Client: What surface does this minibinder cover on protocadherin beta-17-like isoform X1, from Gigantopelta aegis?

Target: MFHNIMEVLRVMLTVVVVTRAVRSEDHVPMFTSMGHHHKFTVAENSPVGTVIGQIMATDQDGARNLTFDTADNDTATLIRIVNVRKSGKQITADLALKTLVDRDFAPSNRHIHISVTDGQYKAISRYVLVITDMNDNAPMFTQHEYKVTVLHSLPMHSVVLIVIATDPDATFGGRVSYSIQTDDLFAYQAFRVNQYTGMITLHSPLLTHRHTLLHFNVIATDGGGLSSSAKVIIHVQ

Starting binder: DSEEEEALAMAPFTRLVEAIVAELMPNLPPQLRHIKAEDLVEELKAQASPKNPGKVAELVNEFLKIIRELRQ

The two are predicted to dock like this:
């Protein structure tokens, strides 16, 4: 039946977007990352405007009134929030450099504080910006975003997808360690990544999540402590 | 020496592919349980290399789509 994996290439993807995630929080906006690795990485002397990463938040009352802001002056001098997108209950934005960063004359780690508010309630998330030597490379994922569709009946311990991140300047041989970052307690409990292979497996039943969209970040960290992230979106049918 | 560098990278690349396949094998549906792990390892290594390990993820993710379709 199947001679090799490449026979798969003829299967056309149908993208079905589920517009609702299950939430139990009441009236408070929430960042959607849980903090194993609230890190962004940028090479020193990267141009002003360089996008260093993405942030995301949700609110049960919908995203129409949600806004991101820098939560302190140090963040405001370092980062501009750009490309704000709202859909349903979700707001997403990119973080871009507002100034040049130099590893030699400032702490190599900078703290970034971002707030999200609906006008009445406010949440703050803290991130670390790691400034790297120009000669050092964070691992790179093959995609910045992975989308996959699974049935709500997917068996426990099933493989959902695999991710791989590598050093673009090196021959294969460097060790990359994978982890999951999410603010969603269910996603945190339901998905695990093999730290060596990048295989993502299911560890909580999805039976009650039919027609939902689950999401989390996967983090790749090299032996030098440099890291990058990619977004994973799971459409449960 | 690029030939020597690729040769040195082949062993850890092979170990990664073998680990991926070992984790994948228990997830095969009944229709695919005749597939041998070593055959899948050799096929992935034939289509990917230490210089493009992202190809492994691409191939495996397409294979996972087929697996999910077979379970429907």
């Amino acid at each position: 039946m199947f001679h090799n994996i490449m026979e798969v290439l003829r299967v056309m993807l149908t993208v079905v977007v589920v517009t609702r995630a299950v939430r139990s929080e009441d009236h408070v906006p929430m960042f959607t990352s849980m903090g194993h690795h609230h890190k962004f990485t940028v090479a020193e002397n990267s141009p002003v405007g360089t996008v260093i990463g993405q942030i995301m938040a949700t609110d049960q009352d919908g995203a129409r009134n949600l806004t991101f802001d820098t939560a302190d002056n140090d963040t405001a001098t370092l980062i501009r929030i750009v490309n704000v997108r709202k859909s349903g209950k979700q707001i997403t934005a990119d973080l871009a450099l507002k100034t040049l960063v130099d590893r030699d004359f400032a702490p190599s780690n900078r703290h970034i504080h971002i707030s999200v508010t609906d006008g009445q309630y406010k949440a703050i998330s803290r991130y670390v910006l790691v400034i790297t030597d120009m000669n050092d490379n964070a691992p790179m994922f093959t995609q910045h975003e992975y989308k996959v569709t699974v049935l709500h009946s997917l068996p426990m311990h099933s493989v959902v997808l695999i991710v791989i991140a590598t050093d673009p300047d090196a021959t294969f041989g460097g060790r990359v360690s994978y982890s999951i970052q999410t603010d969603d307690l269910f996603a945190y409990q339901a998905f695990r990544v093999n730290q060596y292979t990048g295989m993502i497996t299911l560890h909580s039943p999805l039976l009650t999540h039919r027609h939902t969209l689950l999401h989390f970040n996967v983090i790749a960290t090299d032996g030098g402590g440099l890291s990058s992230s990619a977004k994973v979106i799971i459409h449960v049918q | 020496d690029s030939e020597e560098e690729e040769a040195l990278a082949m062993a850890p690349f092979t170990r990664l592919v073998e680990a991926i396949v070992a984790e994948l094998m228990p997830n095969l549906p009944p229709q695919l349980r005749h597939i041998k792990a070593e055959d899948l390892v050799e096929e992935l290594k034939a289509q990917a290399s230490p210089k493009n390990p992202g190809k492994v993820a691409e191939l495996v993710n397409e294979f996972l789509k087929i697996i999910r379709e077979l379970r429907q």

Consultant: A largely hydrophobic patch of strands and loops. The binder's first helix lies against target F172, Y196, T197 and M199, while its third follows the target's stretch from S158 to T166. All structures and binding effects here are computed estimates, untested by experiment.

Client: The first candidate swaps a residue in the binder's second helix, E38K. What happens?

Consultant: E38 has no steady target contact, yet the calculation strongly disfavors the swap. No reliable pose emerges, and the contacts don't explain why. The starting design remains the incumbent, our best so far.

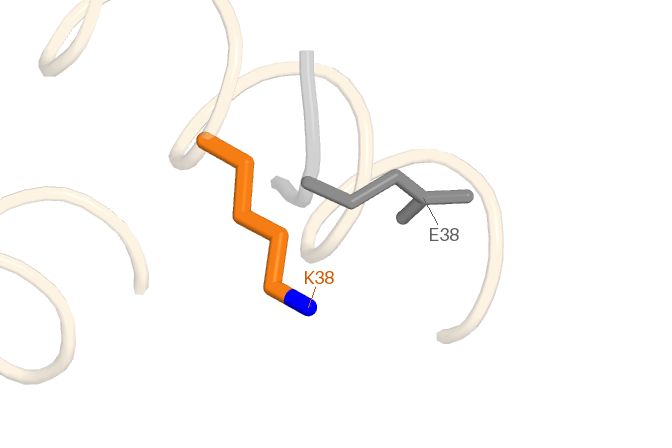
E38K has no target residue near enough to draw; close-ups show the old side chain in gray, the new in orange and target residues in blue. These views use one predicted model apiece and draw its polar contacts as dashes; a bond that most other predictions lack is treated as absent in the text.

Client: What about L40Q, in the same helix?

Consultant: L40 also lacks a steady partner on the target. Predicted affinity is lower, so the incumbent stays. The binder's placement becomes uncertain, perhaps because leucine supports its fold better than polar glutamine does.

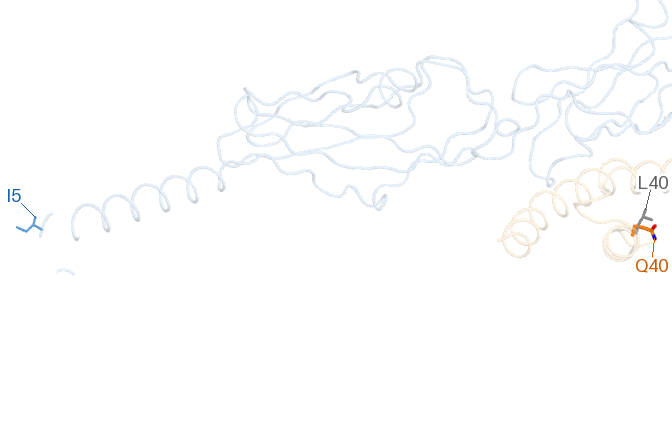
L40Q is shown with target I5.

Client: And P12A, in the first helix?

Consultant: P12 rests against target F172. This swap is favored by the calculation and becomes the incumbent. Alanine keeps that contact, and binder P50 now reaches the ring too. Proline cannot donate a backbone hydrogen bond, so alanine probably steadies the helix while staying compact.

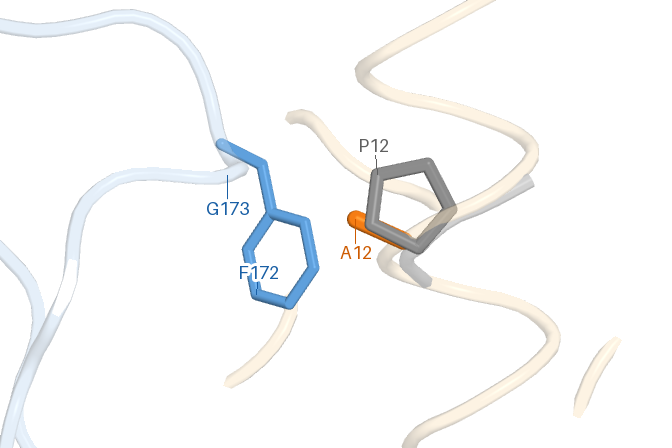
P12A is shown with target F172 and G173.

Client: Suppose we add L16W and E23M to that helix.

Consultant: L16 touches target F172 and T197; E23 hydrogen-bonds to target N194 and T197 and lies against M199. Predicted affinity is much higher, and both swaps carry forward. In a shifted pose, W16 spans target I164, F172 and Y196, while M23 packs against N194, T197 and M199. Binder I20 gains target M199, and binder P53 replaces V56 against target I164. A broad ring and a flexible, uncharged chain plausibly suit this greasy surface, though their contributions can't be separated.

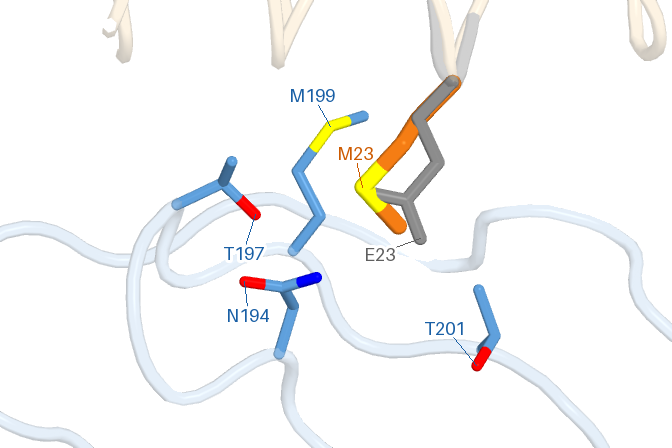
E23M is shown with target N194, T197, M199 and T201.

Client: How does E4D fare?

Consultant: E4, early in the first helix, has no lasting target contact. Predicted affinity is essentially unchanged, and the incumbent stands. Aspartate keeps the charge and also stays off the target. A hydrogen bond appears between binder R71 and target S158, without evident benefit.

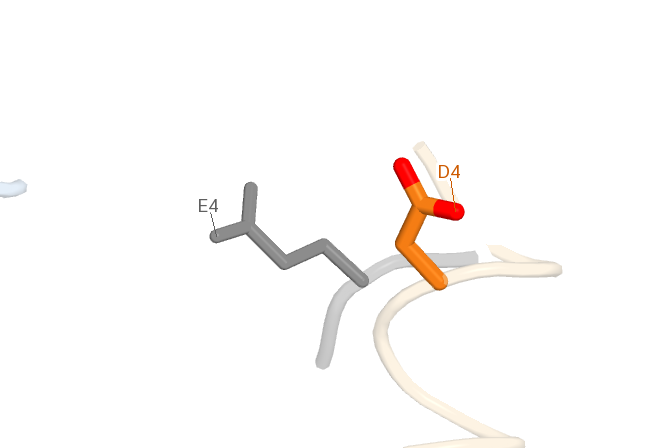
E4D is shown, with no target residue close enough to draw.

Client: What if P50I comes with N61L?

Consultant: P50, in a binder loop, grazes target F172, and N61, in the third helix, hydrogen-bonds to the backbone of target I162. The pair is strongly disfavored by the calculation and dropped. There is no dependable pose to inspect. Leucine's side chain cannot make that hydrogen bond, and losing proline may loosen the loop; either could be responsible.

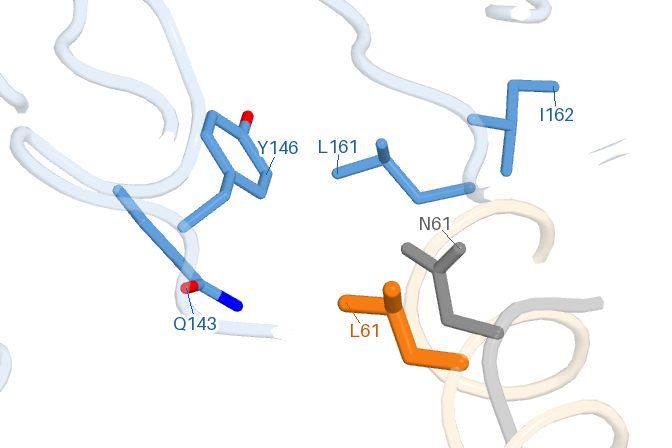
N61L is shown with target Q143, Y146, L161 and I162.

Client: Take A12E together with M23E.

Consultant: A12 sits against target F172, and M23 against target N194, T197 and M199. Predicted affinity is lower, so the incumbent holds. The pose moves, with E12 touching target H37, F172 and G173. E23 regains its hydrogen bonds to target N194 and T197, but binder I20 loses target M199. Those bonds may not repay the cost of partly burying a charge, although E12 could also be the problem.

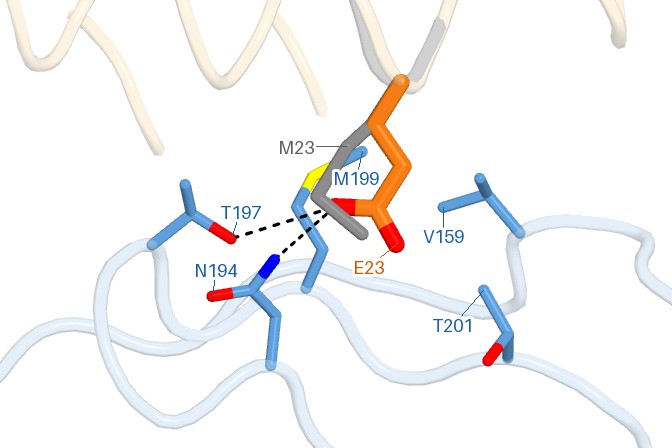
M23E is shown with target V159, N194, T197, M199 and T201.

Client: And R15I with W16Y?

Consultant: In the first helix, R15 only brushes target Y196, while W16 covers target I164, F172 and Y196. The calculation disfavors this candidate, and neither swap is kept. The binder shifts, and I15 has no steady target contact. Y16 retains target I164 and F172 but trades Y196 for T197. Tyrosine's smaller ring may fill the space less well, though losing the arginine could matter too.

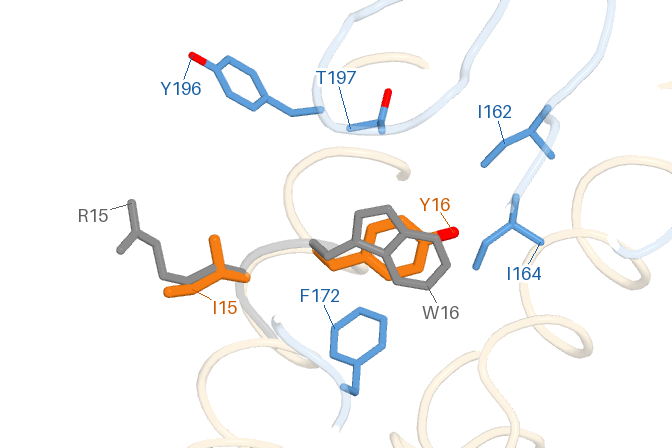
W16Y and R15I are shown with target I162, I164, F172, Y196 and T197.

Client: What do D1N, A9E and E62K do together?

Consultant: D1, at the binder's tip, and E62, in its third helix, have no steady target contacts. A9, in the first helix, just skims target T171 and F172. Predicted affinity is higher, and all three swaps enter the incumbent. E9 packs against both target residues and hydrogen-bonds to the backbone of F172, while N1 and K62 stay clear. That bond is a plausible cause, but the swaps also make the binder less negative overall, so E9 can't take sole credit.

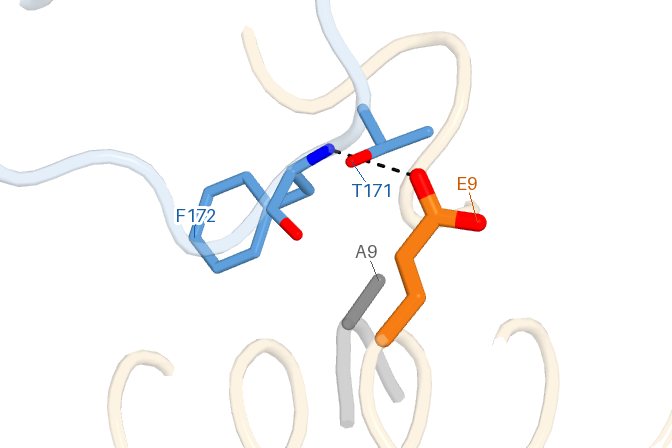
A9E is shown with target T171 and F172.

Client: Consider E9L, F13L and N27F.

Consultant: E9 has the contacts just described, F13 leans on target F172, and N27, ending the first helix, touches target S158 and V159 and hydrogen-bonds to the V159 backbone. This candidate is heavily disfavored by the calculation, leaving the incumbent in place. Its binding position is unresolved. Side chains that bond to the target's backbone are gone, as is an aromatic partner for F172, so several losses may add up.

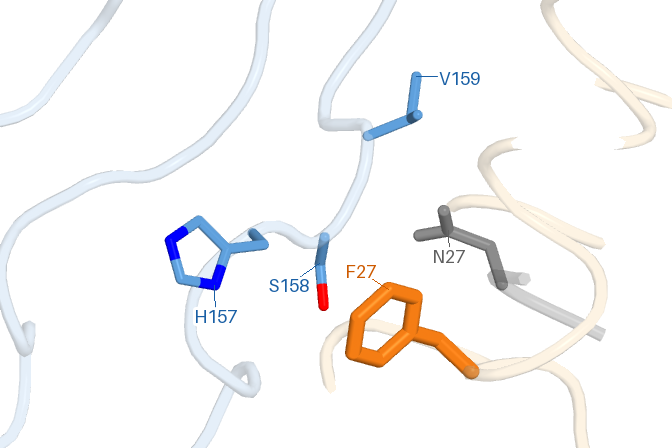
N27F is shown with target H157, S158 and V159.

Client: How about E9Q, A19T and L64Y?

Consultant: E9 holds target T171 and F172, A19 in the first helix scarcely reaches target T197, and L64 in the third sits on target V159 and L161. Predicted affinity is far lower, so the swaps are discarded. In an altered pose, Q9 hydrogen-bonds to target T171 but loses F172, T19 packs against T197, and Y64 keeps only V159. Binder N27 loses target S158 and its bond to the V159 backbone, and binder P50 leaves target F172. Both ends of the interface seem to loosen, perhaps partly because tyrosine fits poorly in leucine's place.

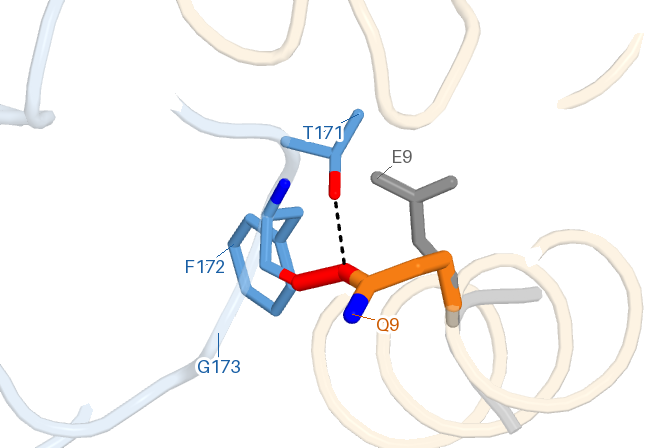
E9Q is shown with target T171, F172 and G173.

Client: What follows from W16S, P53F and Q72V?

Consultant: W16 and the third helix's P53 both touch target I164 and F172, while the binder's terminal Q72 meets target L151. The calculation strongly disfavors the combination, and the incumbent stays. As the pose shifts, S16 keeps only target F172, V72 has no steady contact, and binder I20 loses target M199. F53 adds target T166 and binder V56 regains target I164, but these gains probably can't replace the surface that tryptophan covers.

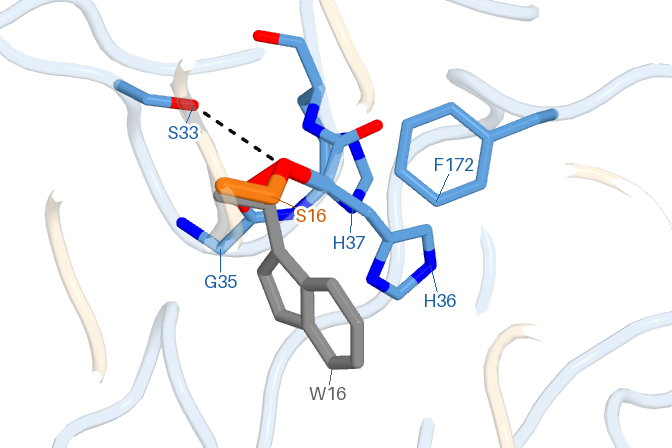
W16S is shown with target S33, G35, H36, H37 and F172.

Client: And N27Q paired with A57Y?

Consultant: N27 touches target S158 and V159 and bonds to the V159 backbone; A57, in the third helix, faces target I164. Predicted affinity is much lower, and neither carries forward. Yet Q27 keeps its contacts and adds a bond to the backbone of target H157, while Y57 hydrogen-bonds to target Q143 and packs against Q143, Y146, I162 and I164. The contacts don't explain the outcome, though the larger side chains might introduce strain.

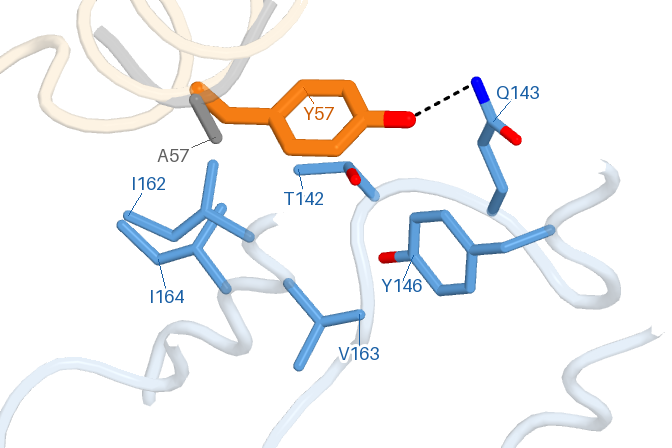
A57Y is shown with target T142, Q143, Y146, I162, V163 and I164.

Client: What does R68F do alone?

Consultant: R68, late in the third helix, hydrogen-bonds to the backbone of target T149 and V160 and touches V150. Predicted affinity is about level, so the incumbent keeps arginine. F68 packs against target T149, V150 and L151. Binder L24 gains target V159, while binder N27 leaves it and bonds to the backbone of target H157. Aromatic packing seems to offset the lost hydrogen bonds.

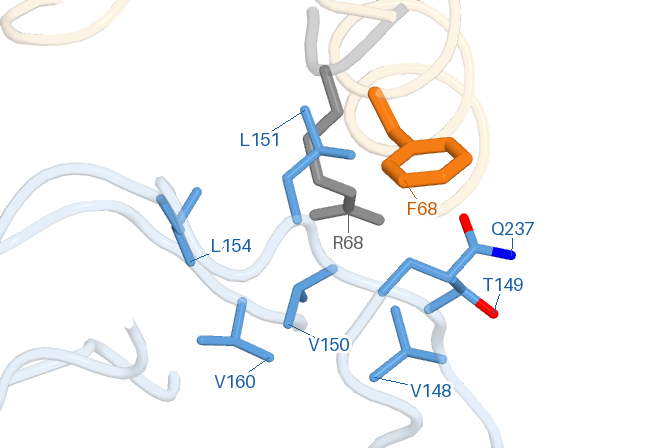
R68F is shown with target V148, T149, V150, L151, L154, V160 and Q237.

Client: And P53Y, A57F and R68V?

Consultant: P53 touches target I164 and F172, A57 meets target I164, and R68 bonds to the backbone of target T149 and V160. The candidate is sharply disfavored by the calculation and set aside. No trustworthy pose results. Rings at 53 and 57 may crowd the interface, while valine offers neither arginine's hydrogen bonds nor phenylalanine's reach.

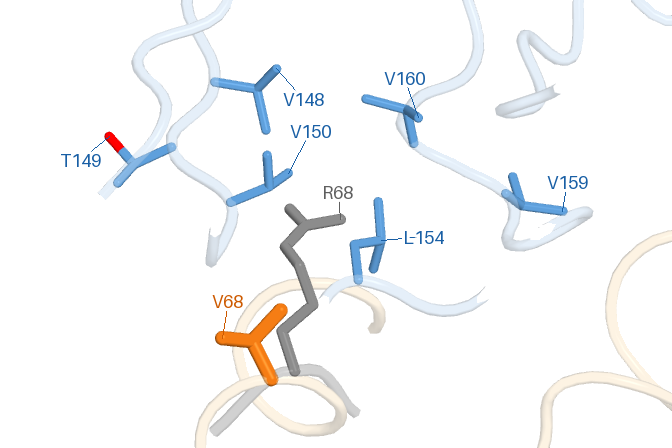
R68V is shown with target V148, T149, V150, L154, V159 and V160.

Client: Which design is best overall?

Consultant: The incumbent carrying D1N, A9E, P12A, L16W, E23M and E62K. Its predicted affinity is far higher than the start's, and its interface is modeled with confidence.

Final binder: NSEEEEALEMAAFTRWVEAIVAMLMPNLPPQLRHIKAEDLVEELKAQASPKNPGKVAELVNKFLKIIRELRQ

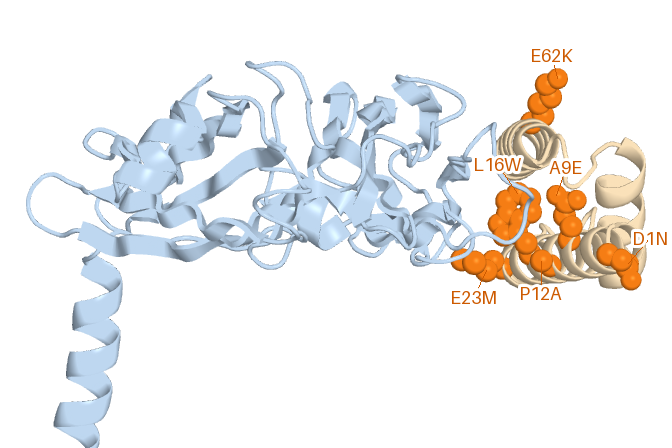
The final complex shows the target in pale blue and the binder in pale orange, with side chains changed from the start as orange spheres.

Client: So what does this target want from a binder?

Consultant: The predictions favor nonpolar cover over its hydrophobic patch. Binder A12, F13, W16, P50 and P53 gather around target F172, with the large tryptophan also reaching I164. Binder I20, M23 and L24 cover target M199, and binder V60 and L64 lie along target I162, L161 and V159. The favored designs also keep polar side chains at binder E9, N27 and N61, bonding to the backbone of target F172, V159 and I162. Binder position 68 accepts arginine or phenylalanine.

The predictions argue against proline at binder position 12, and against E38K and L40Q despite those positions' lack of steady target contact. More tentatively, since these swaps come in groups, they suggest avoiding charge at 12 and 23, smaller residues at 16, aromatic rings at 53, 57 and 64, and nonpolar replacements at 9, 27 and 61.